A nanobody against dTDP-4-dehydrorhamnose reductase, swap by swap

The target, dTDP-4-dehydrorhamnose reductase from Flavobacteriales (possibly one domain of it): MIRVLIFGGSSSIGTAIFKELNPFYDLHATYYKQIRFSSNKRYLYYDLKDDPVFILNKLNPDIIISGLKGNFNLQVKYYDKIIKYCEAFNSKLMFISSSSVFDSFVNFPSYEEDKTFSQSIYGRFNIHIENKLFRMKSSNWTINRSAMIFSSKSKRIDQIKESIINLSPIEIFPNLIININSENLLAKHLHYMISRNLNGIFHHGSKDLINHEELIKIIIEKLNLRAVKFKYVYTTNNNRYISLLSNKNSFPKHLNFTFDSILEKID

The starting nanobody: QVQLQESGGGLVQAGGSLRLSCAASGSNFDDLELGWYRQAPGKQRELVAVIEDENTFIADSVKGRFTISRDNAKNTVYLQMDSLRPEDTAVYYCNAKDRDNFGVQYWGQGTQVTVSS

Co-folded model of the target and the binder:
């Protein structure tokens, strides 16, 4: 049976992946400060300050899914150890990257083959890890860049609700075009990639694009929110994209989704 | 939105020190990526240092000489510049980015640092 280990398993993305994969694989995960996971025998404590080799030697995972948060310098040391393990034991690292690896002021959607560039420390960190993976044997890695996560539990939905409670205006970016994802749909994509032994760079998000103004207004309507104030923020004269599309189209039709399918589930 | 006010620039002898400060107002300071960029005459603006939460980056050209820090209680980010060299002469700009604000950046007005030999 294939053994899968999730580093960062207590996060919203990590728990969605755990739920999706648990029925099908010998699945293990890590947690850090969320002690409610300590009673689950599939969850192991892991502090990013610690050497991950002890966990790797104990579990001997065939696949490692990594979506850790925390200090970037500690994460670099952690990834160096994970990479070394994967090379030595012919295991696969599935790295959870981000749309932040692309410039936020481009005039086209970004595809897997497009050049990465970021002005943020977070984006540059993700680019740095991606570059380490490019030096590995291609069968040892995937890079999984997700479009922005919108779900009932997502930070962005929480921020909208907080703005309304605080009587603060919600910012609208009328020239911004994005696509979106959810934790559950990302997990289903990763499941398919494991089952098909896929490798390389993958963009995960809705197949269609939406203007930010339209997106926010649909969310406001879905949440049945009233007396909402908007602040319009124009950053450019032309449309700009924070959008991840794919030329690979490696997923079956039932895993290709629209932004409507995500927005329908927001409550 | 975020407003940024720099202070602490000036004229200093080579080998000396300066501490730049940048006060931020109008946003949730704790969630910002804060940084220092510099622009020498005739050159492009370049990254010097950034801090987000506990994560820092220092440019190779100043590593070991410059330190970035933040004081969340005062909504202020600092650049401690030690062992200054004439090539550090530039206008230094405070910068803020909010990860959730779709790549929008906020800039201070800049403060001149001049290092004489």
């Amino acid at each position: 049976m294939i053994r899968v280990l999730i580093f960062g398993g207590s996060s919203s993305i990590g728990t969605a992946i755990f739920k999706e994969l648990n029925p099908f694989y010998d699945l293990h995960a890590t947690y850090y400060k969320q002690i409610r996971f300590s009673s689950n025998k599939r969850y192991l404590y892991y502090d990013l300050k610690d050497d991950p080799v002890f966990i790797l030697n104990k579990l001997n995972p065939d696949i490692i899914i990594s979506g850790l948060k925390g200090n970037f310098n500690l994460q670099v040391k952690y990834y160096d150890k994970i990479i070394k393990y994967c090379e030595a034991f012919n295991s696969k690292l599935m790295f959870i990257s981000s749309s932040s690896v692309f410039d936020s002021f481009v005039n086209f959607p970004s595809y897997e083959e497009d050049k990465t560039f970021s002005q943020s420390i977070y984006g540059r960190f993700n680019i740095h890890i991606e570059n380490k993976l490019f030096r590995m044997k291609s069968s040892n890695w995937t890079i999984n860049r997700s479009a922005m996560i919108f779900s009932s539990k997502s930070k962005r939905i929480d921020q909208i609700k907080e703005s309304i409670i605080n009587l603060s205006p919600i910012e609208i970016f009328p020239n911004l075009i994005i696509n979106i994802n959810s934790e559950n749909l990302l997990a289903k994509h990763l499941h398919y990639m494991i089952s098909r032994n896929l490798n390389g760079i993958f963009h995960h998000g809705s197949k269609d694009l939406i203007n930010h103004e339209e997106l926010i207004k649909i969310i406001i309507e879905k949440l049945n929110l009233r007396a909402v104030k908007f602040k319009y923020v124009y950053t450019t004269n032309n449309n700009r994209y924070i959008s991840l599309l794919s030329n690979k189209n490696s997923f079956p039709k039932h895993l290709n989704f629209t932004f409507d399918s995500i927005l329908e589930k927001i409550d | 939105q975020v407003q940024l006010q720099e202070s602490g620039g000036g004229l200093v002898q080579a080998g000396g020190s300066l501490r730049l400060s940048c006060a931020a107002s109008g946003s949730n300071f704790d969630d910002l990526e804060l940084g220092w960029y510099r622009q020498a005459p005739g050159k492009q603006r370049e990254l010097v240092a950034v801090i987000e939460d506990e994560n820092t980056f220092i440019a190779d050209s100043v590593k070991g000489r410059f330190t970035i820090s933040r004081d969340n209680a005062k909504n202020t980010v600092y650049l401690q510049m030690d062992s200054l060299r004439p090539e550090d002469t530039a206008v230094y700009y405070c910068n803020a980015k909010d990860r959730d604000n779709f790549g929008v950046q906020y800039w201070g007005q800049g403060t001149q640092v001049t290092v004489s030999s």

The site has two main parts. The binder's CDR1 and CDR2 gather around target Ile121, with CDR2 extending to Asn71 and Phe72. CDR3 reaches from target Gln119 past the basic Lys155 and Arg156 to a largely hydrophobic pocket that includes Met148, Phe173, Leu176, His212 and Ile242.

All structures and effects on binding here come from computer prediction, not from bench experiments. Numbering runs sequentially along each chain, without an antibody scheme. Every swap is in the binder, and each step is compared with the reference, the best design so far.

Step 1. What does G103Y do in CDR3? Prediction: it underperforms in silico. Binder Gly103 only grazes target Ser104 and Phe105. With tyrosine there, the nanobody cannot be placed reliably, so no contacts are available to explain the result. Gly103 stays.

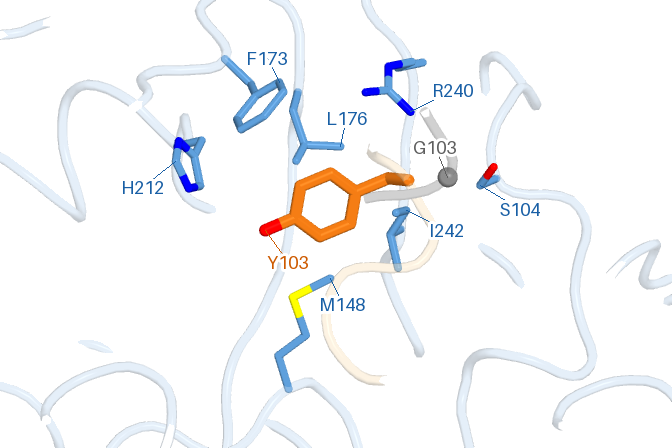
G103Y near target Ser104, Phe173 and Ile242, with the old side chain gray, the new one orange and target residues blue. Throughout, dashed lines are the polar contacts of just the one model drawn; the description keeps to bonds found in a majority of the models.

Step 2. How do V50M and E52I fare together in CDR2? Prediction: the pair is expected to hurt. Both positions still touch target Ile121, and binder Ile52 also reaches Phe72. Despite some new contacts elsewhere, CDR3 loses its salt bridge to target Lys155 and contacts with Tyr122 and Phe173. Neither swap can be blamed alone, and both are dropped.

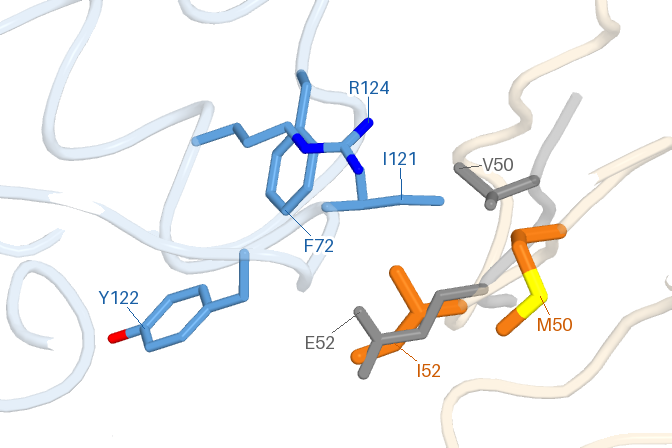
V50M and E52I with target Phe72, Ile121 and Tyr122.

Step 3. What about reversing a CDR2 charge with E52K? Prediction: it is expected to reduce affinity. Binder Glu52 rests against target Ile121, whereas lysine hardly reaches it and finds no new partner. That lost packing may be the cost, and the swap is discarded.

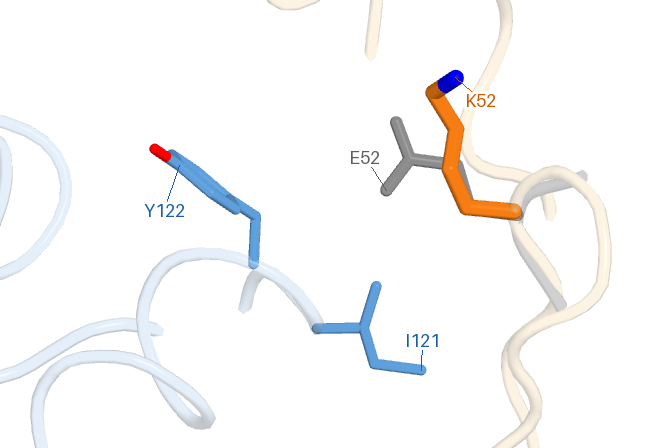
E52K beside target Ile121 and Tyr122.

Step 4. What happens with N101K in CDR3? Prediction: binding is predicted to strengthen. Binder Asn101 lies against target Phe173. Lysine preserves that contact and adds a salt bridge to Glu171, probably because it is both long enough and oppositely charged. This design becomes the reference.

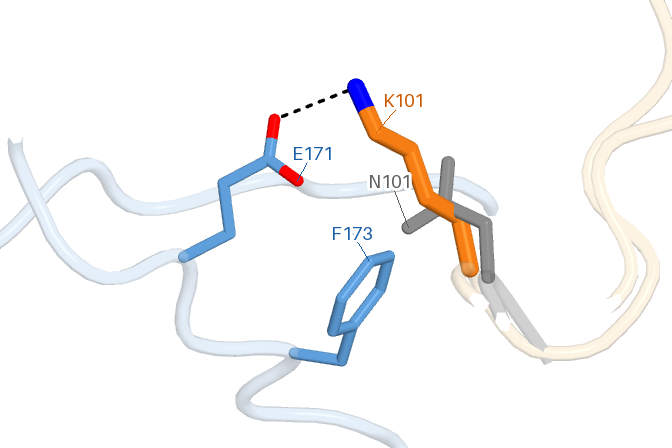
N101K with target Glu171 and Phe173.

Step 5. How does CDR3 respond to K97H with K101Y? Prediction: the design underperforms badly in silico. Binder residue 97 trades a faint touch on target Gln119 for contact with Ser120. Tyr101 still meets target Phe173 and hydrogen-bonds to Glu171, but the salt bridge is gone, as is binder Glu54's hydrogen bond to Asn71. The lost charge pair is a plausible cause, though the swaps are not separated. Neither is kept.

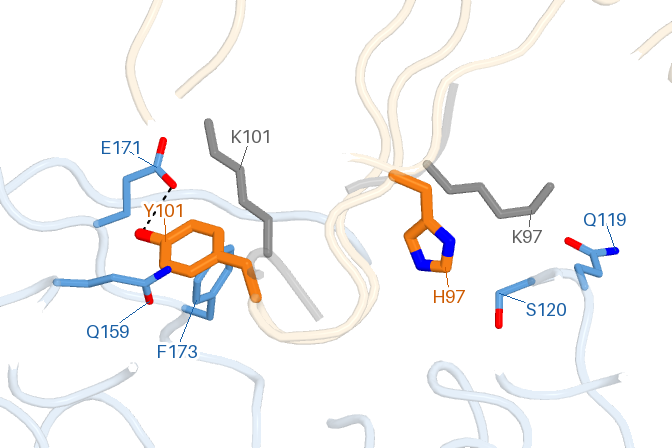
K97H and K101Y with target Gln119, Ser120, Glu171 and Phe173.

Step 6. What does F102W do in the pocket? Prediction: it is expected to enhance affinity. Tryptophan retains binder Phe102's contacts, including a backbone hydrogen bond to target Arg240. It also reaches Phe150 and Ile178 and hydrogen-bonds to His212. The larger ring, with its NH group, seems to fill the pocket more completely. Trp102 joins the reference.

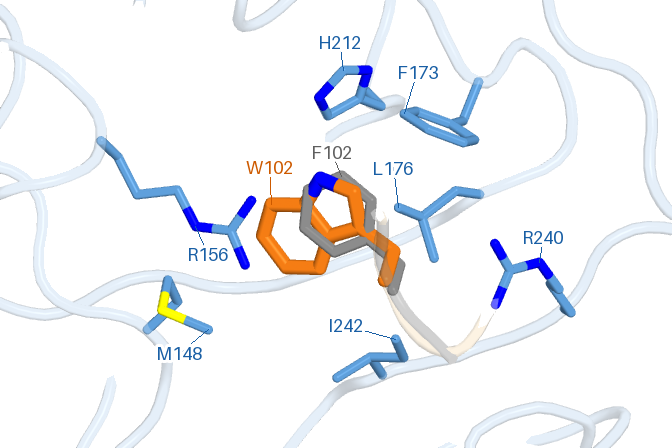
F102W among target Met148, Phe173, Leu176, His212 and Ile242.

Step 7. What is the effect of N55D in CDR2? Prediction: it is predicted to weaken binding. Like binder Asn55, aspartate hydrogen-bonds to the backbone of target Phe72, and it adds bonds to Asn73. However, it leaves Asn71, and binder Glu52, Glu54 and Lys97 lose packing against target Ile121, Asn71 and Gln119, respectively. Those losses may outweigh the new bonds. Asn55 remains.

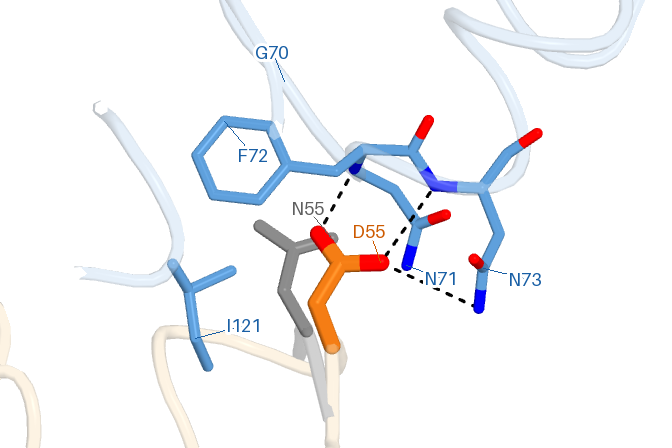
N55D with target Asn71, Phe72 and Asn73.

Step 8. How does R99Y play out in CDR3? Prediction: the design performs about the same in silico. The side chain moves from target Tyr122 to Ser120, while its backbone still hydrogen-bonds to Arg156. Gains and losses elsewhere appear to cancel, and the reference keeps Arg99.

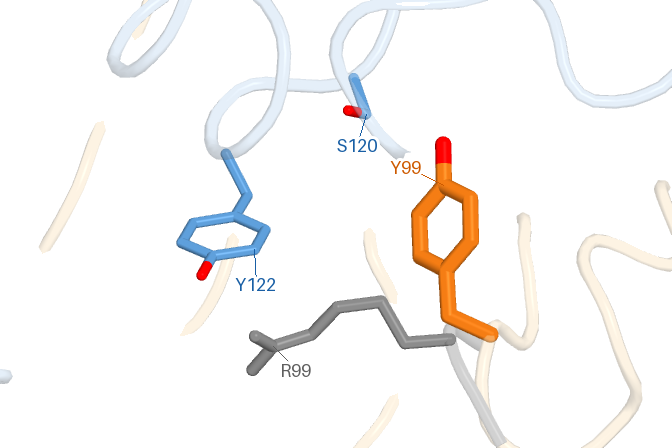
R99Y near target Ser120 and Tyr122.

Step 9. What comes of E54G in CDR2 with G103V in CDR3? Prediction: the combination is expected to hurt severely. Glycine removes the binder side chain that touches and hydrogen-bonds to target Asn71, while valine puts a branched residue in place of a flexible one. No dependable binding arrangement emerges, so the cause is unresolved. Both are rejected.

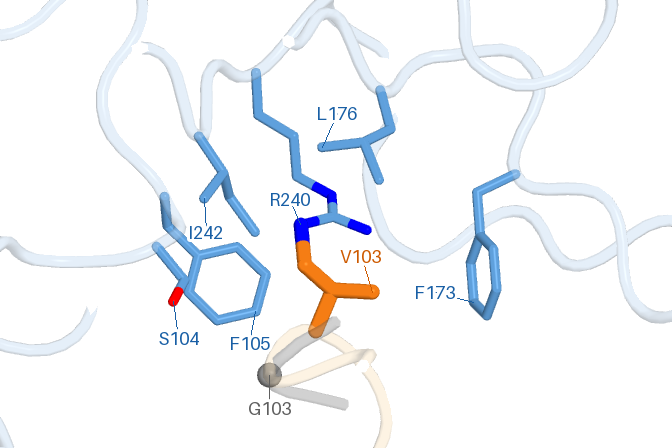
G103V near target Ser104, Phe105 and Phe173.

Step 10. What does F57E change in CDR2? Prediction: it outperforms the reference in silico. Binder Phe57 leans on target Ile121. Glutamate maintains that contact and forms a salt bridge with Arg124, suggesting that this spot rewards a complementary charge more than a ring. Glu57 is carried forward.

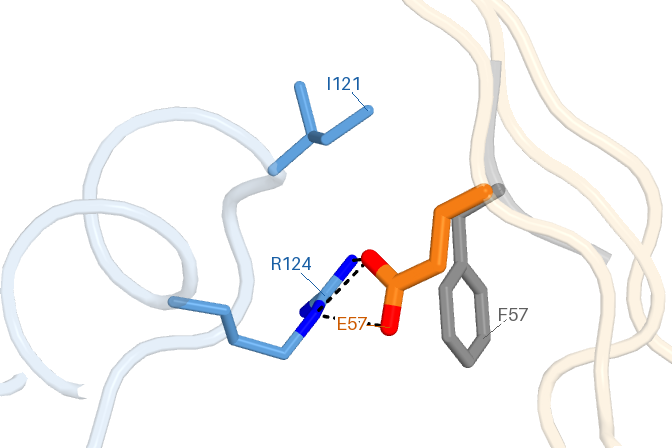
F57E with target Ile121 and Arg124.

Step 11. How does E52L fare in CDR2? Prediction: affinity is expected to fall. Leucine sits against target Ile121 just as glutamate does, and binder Asp31 and Asp100 gain salt bridges to target Lys155 and Arg156. The contacts do not account for the decline. The reference is unchanged.

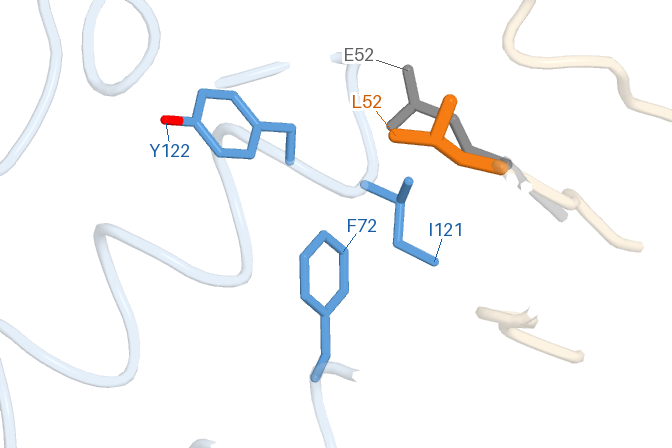
E52L beside target Phe72, Ile121 and Tyr122.

Step 12. What about K97L in CDR3? Prediction: binding is expected to stay roughly level. Leucine gives up binder Lys97's hydrogen bond to the backbone of target Gln119 but nestles against both Gln119 and Ser120. Elsewhere, salt bridges form while CDR3's backbone bonds to target Arg156 disappear, apparently an even trade. The swap is not adopted.

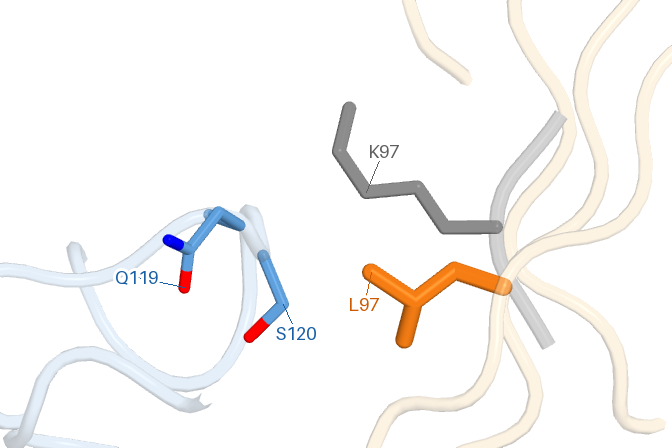
K97L with target Gln119 and Ser120.

Step 13. What happens with G103W in CDR3? Prediction: it is predicted to weaken binding sharply. Where glycine makes little contact, tryptophan presses against target Met148, Phe173, Leu176 and Ile242. Binder Trp102 already uses those residues, so the rings may compete. Binder Lys101 also loses packing against target Glu171, and Arg99 its backbone bond to Arg156. Gly103 stays.

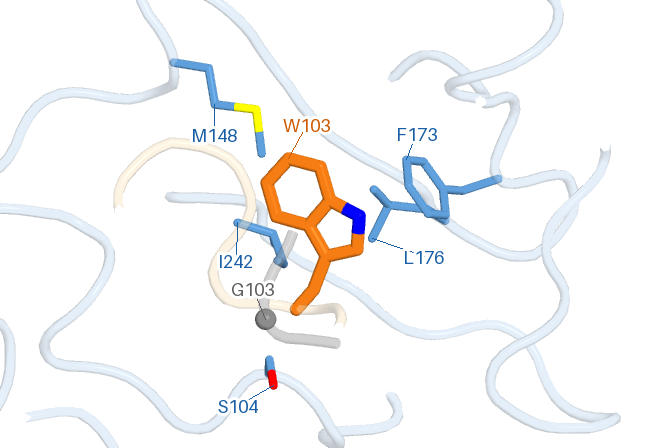
G103W among target Met148, Phe173, Leu176 and Ile242.

Step 14. How do N55Q in CDR2 and D100G in CDR3 combine? Prediction: a large drop in affinity is expected. Binder Gln55 keeps the bond to target Phe72 and exchanges Asn71 for Asn73 and Ile121. Gly100 loses aspartate's salt bridge to target Lys155 and hydrogen bonds to Arg156 and Gln159, although binder Asp31 picks up Lys155. Losing that polar network is a likely cause, but neither swap is tested alone. Both are dropped.

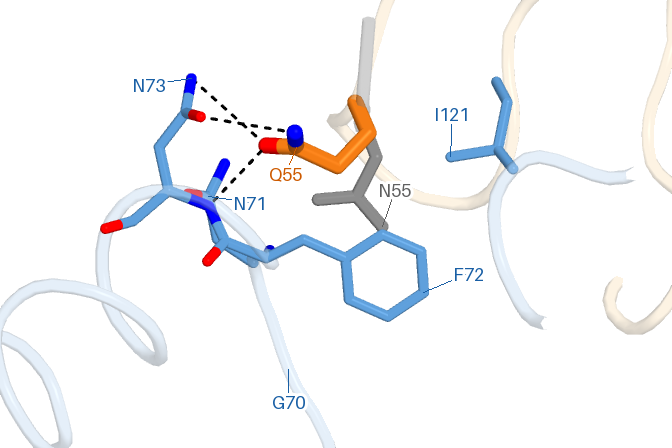
N55Q with target Asn71, Phe72, Asn73 and Ile121.

Step 15. What does Q105A do in CDR3? Prediction: it is expected to hurt. Binder Gln105 hydrogen-bonds to target Gln119, while alanine makes no lasting contact. Binder Lys97 also slips off Gln119, so the glutamine may help seat this part of the loop. It is retained.

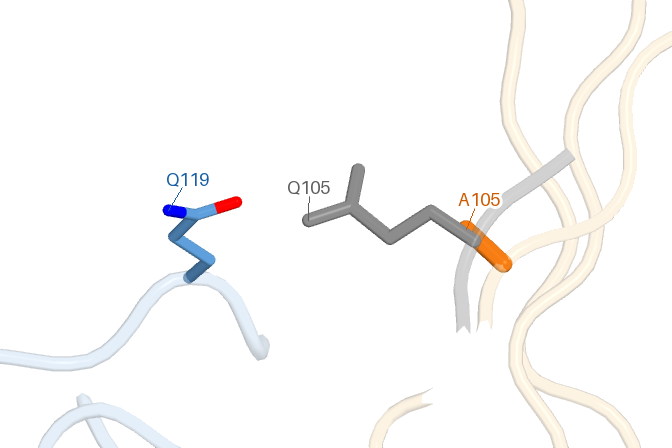
Q105A near target Gln119.

Step 16. What if E52L and K97L are made together? Prediction: the pair outperforms the reference in silico. Binder Leu52 stays against target Ile121, and Leu97 again trades a hydrogen bond for packing across Gln119 and Ser120. Binder Glu33 and Glu54 gain hydrogen bonds to target Ser120 and Asn71. Neither swap helps alone, so the benefit seems to depend on the combination, perhaps through better seating around target residues 119 to 121. Both enter the reference.

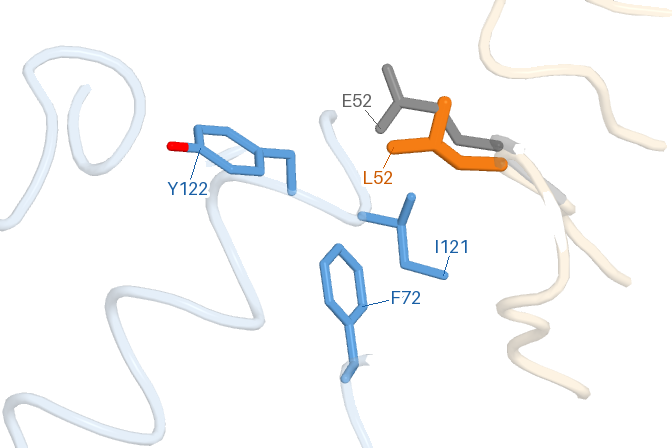
E52L with target Phe72, Ile121 and Tyr122.

Step 17. How does G103F fare in CDR3? Prediction: little change in affinity is expected. Unlike glycine, the ring lies against target Ser100, Ser104, Ser120 and Ile242, mostly outside binder Trp102's pocket, which may be why it is tolerated in this reference. Binder Asp100 gains a salt bridge to target Arg156, but CDR3 loses hydrogen bonds to Arg156 and Gln159. Glycine is kept.

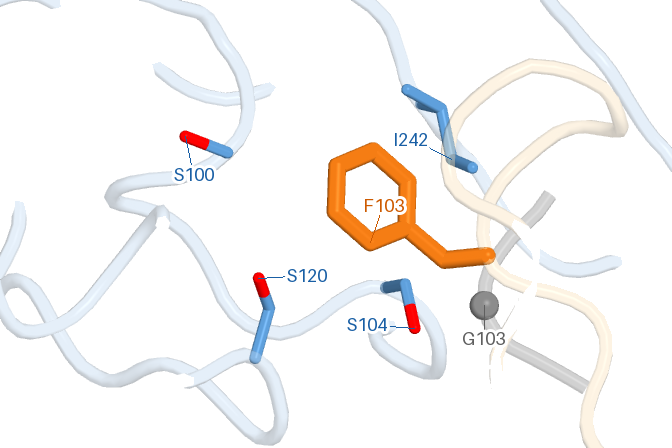
G103F with target Ser100, Ser104, Ser120 and Ile242.

The best design comes from step 16 and carries E52L, F57E, K97L, N101K and F102W. It far outperforms the start in silico, with a confidently modelled interface.

Its sequence: QVQLQESGGGLVQAGGSLRLSCAASGSNFDDLELGWYRQAPGKQRELVAVILDENTEIADSVKGRFTISRDNAKNTVYLQMDSLRPEDTAVYYCNALDRDKWGVQYWGQGTQVTVSS

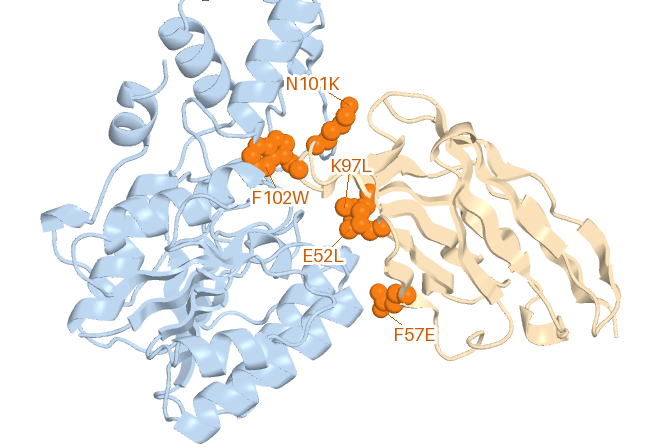
The final complex, with the target pale blue, the binder pale orange and side chains that differ from the start as orange spheres.

What does this target want? The predictions favor a large aromatic anchor at binder position 102, where tryptophan fills the pocket and hydrogen-bonds to target His212. They also favor matched charges: binder Lys101 opposite target Glu171, Glu57 opposite Arg124 and probably Asp100 opposite Lys155.

Around target Gln119 to Ile121, the favored binder residues are Leu52 and Leu97 as a pair, alongside the unchanged Glu33 and Val50, with Gln105 supplying a hydrogen bond. Binder Asn55 and, less certainly, Glu54 are worth preserving against target Phe72 and Asn71. Position 99 accepts arginine or tyrosine.

The predictions argue against lysine at binder position 52, aspartate at 55 and alanine at 105. Position 103 is safest as glycine: phenylalanine brings no gain, and tyrosine and especially tryptophan are expected to hurt.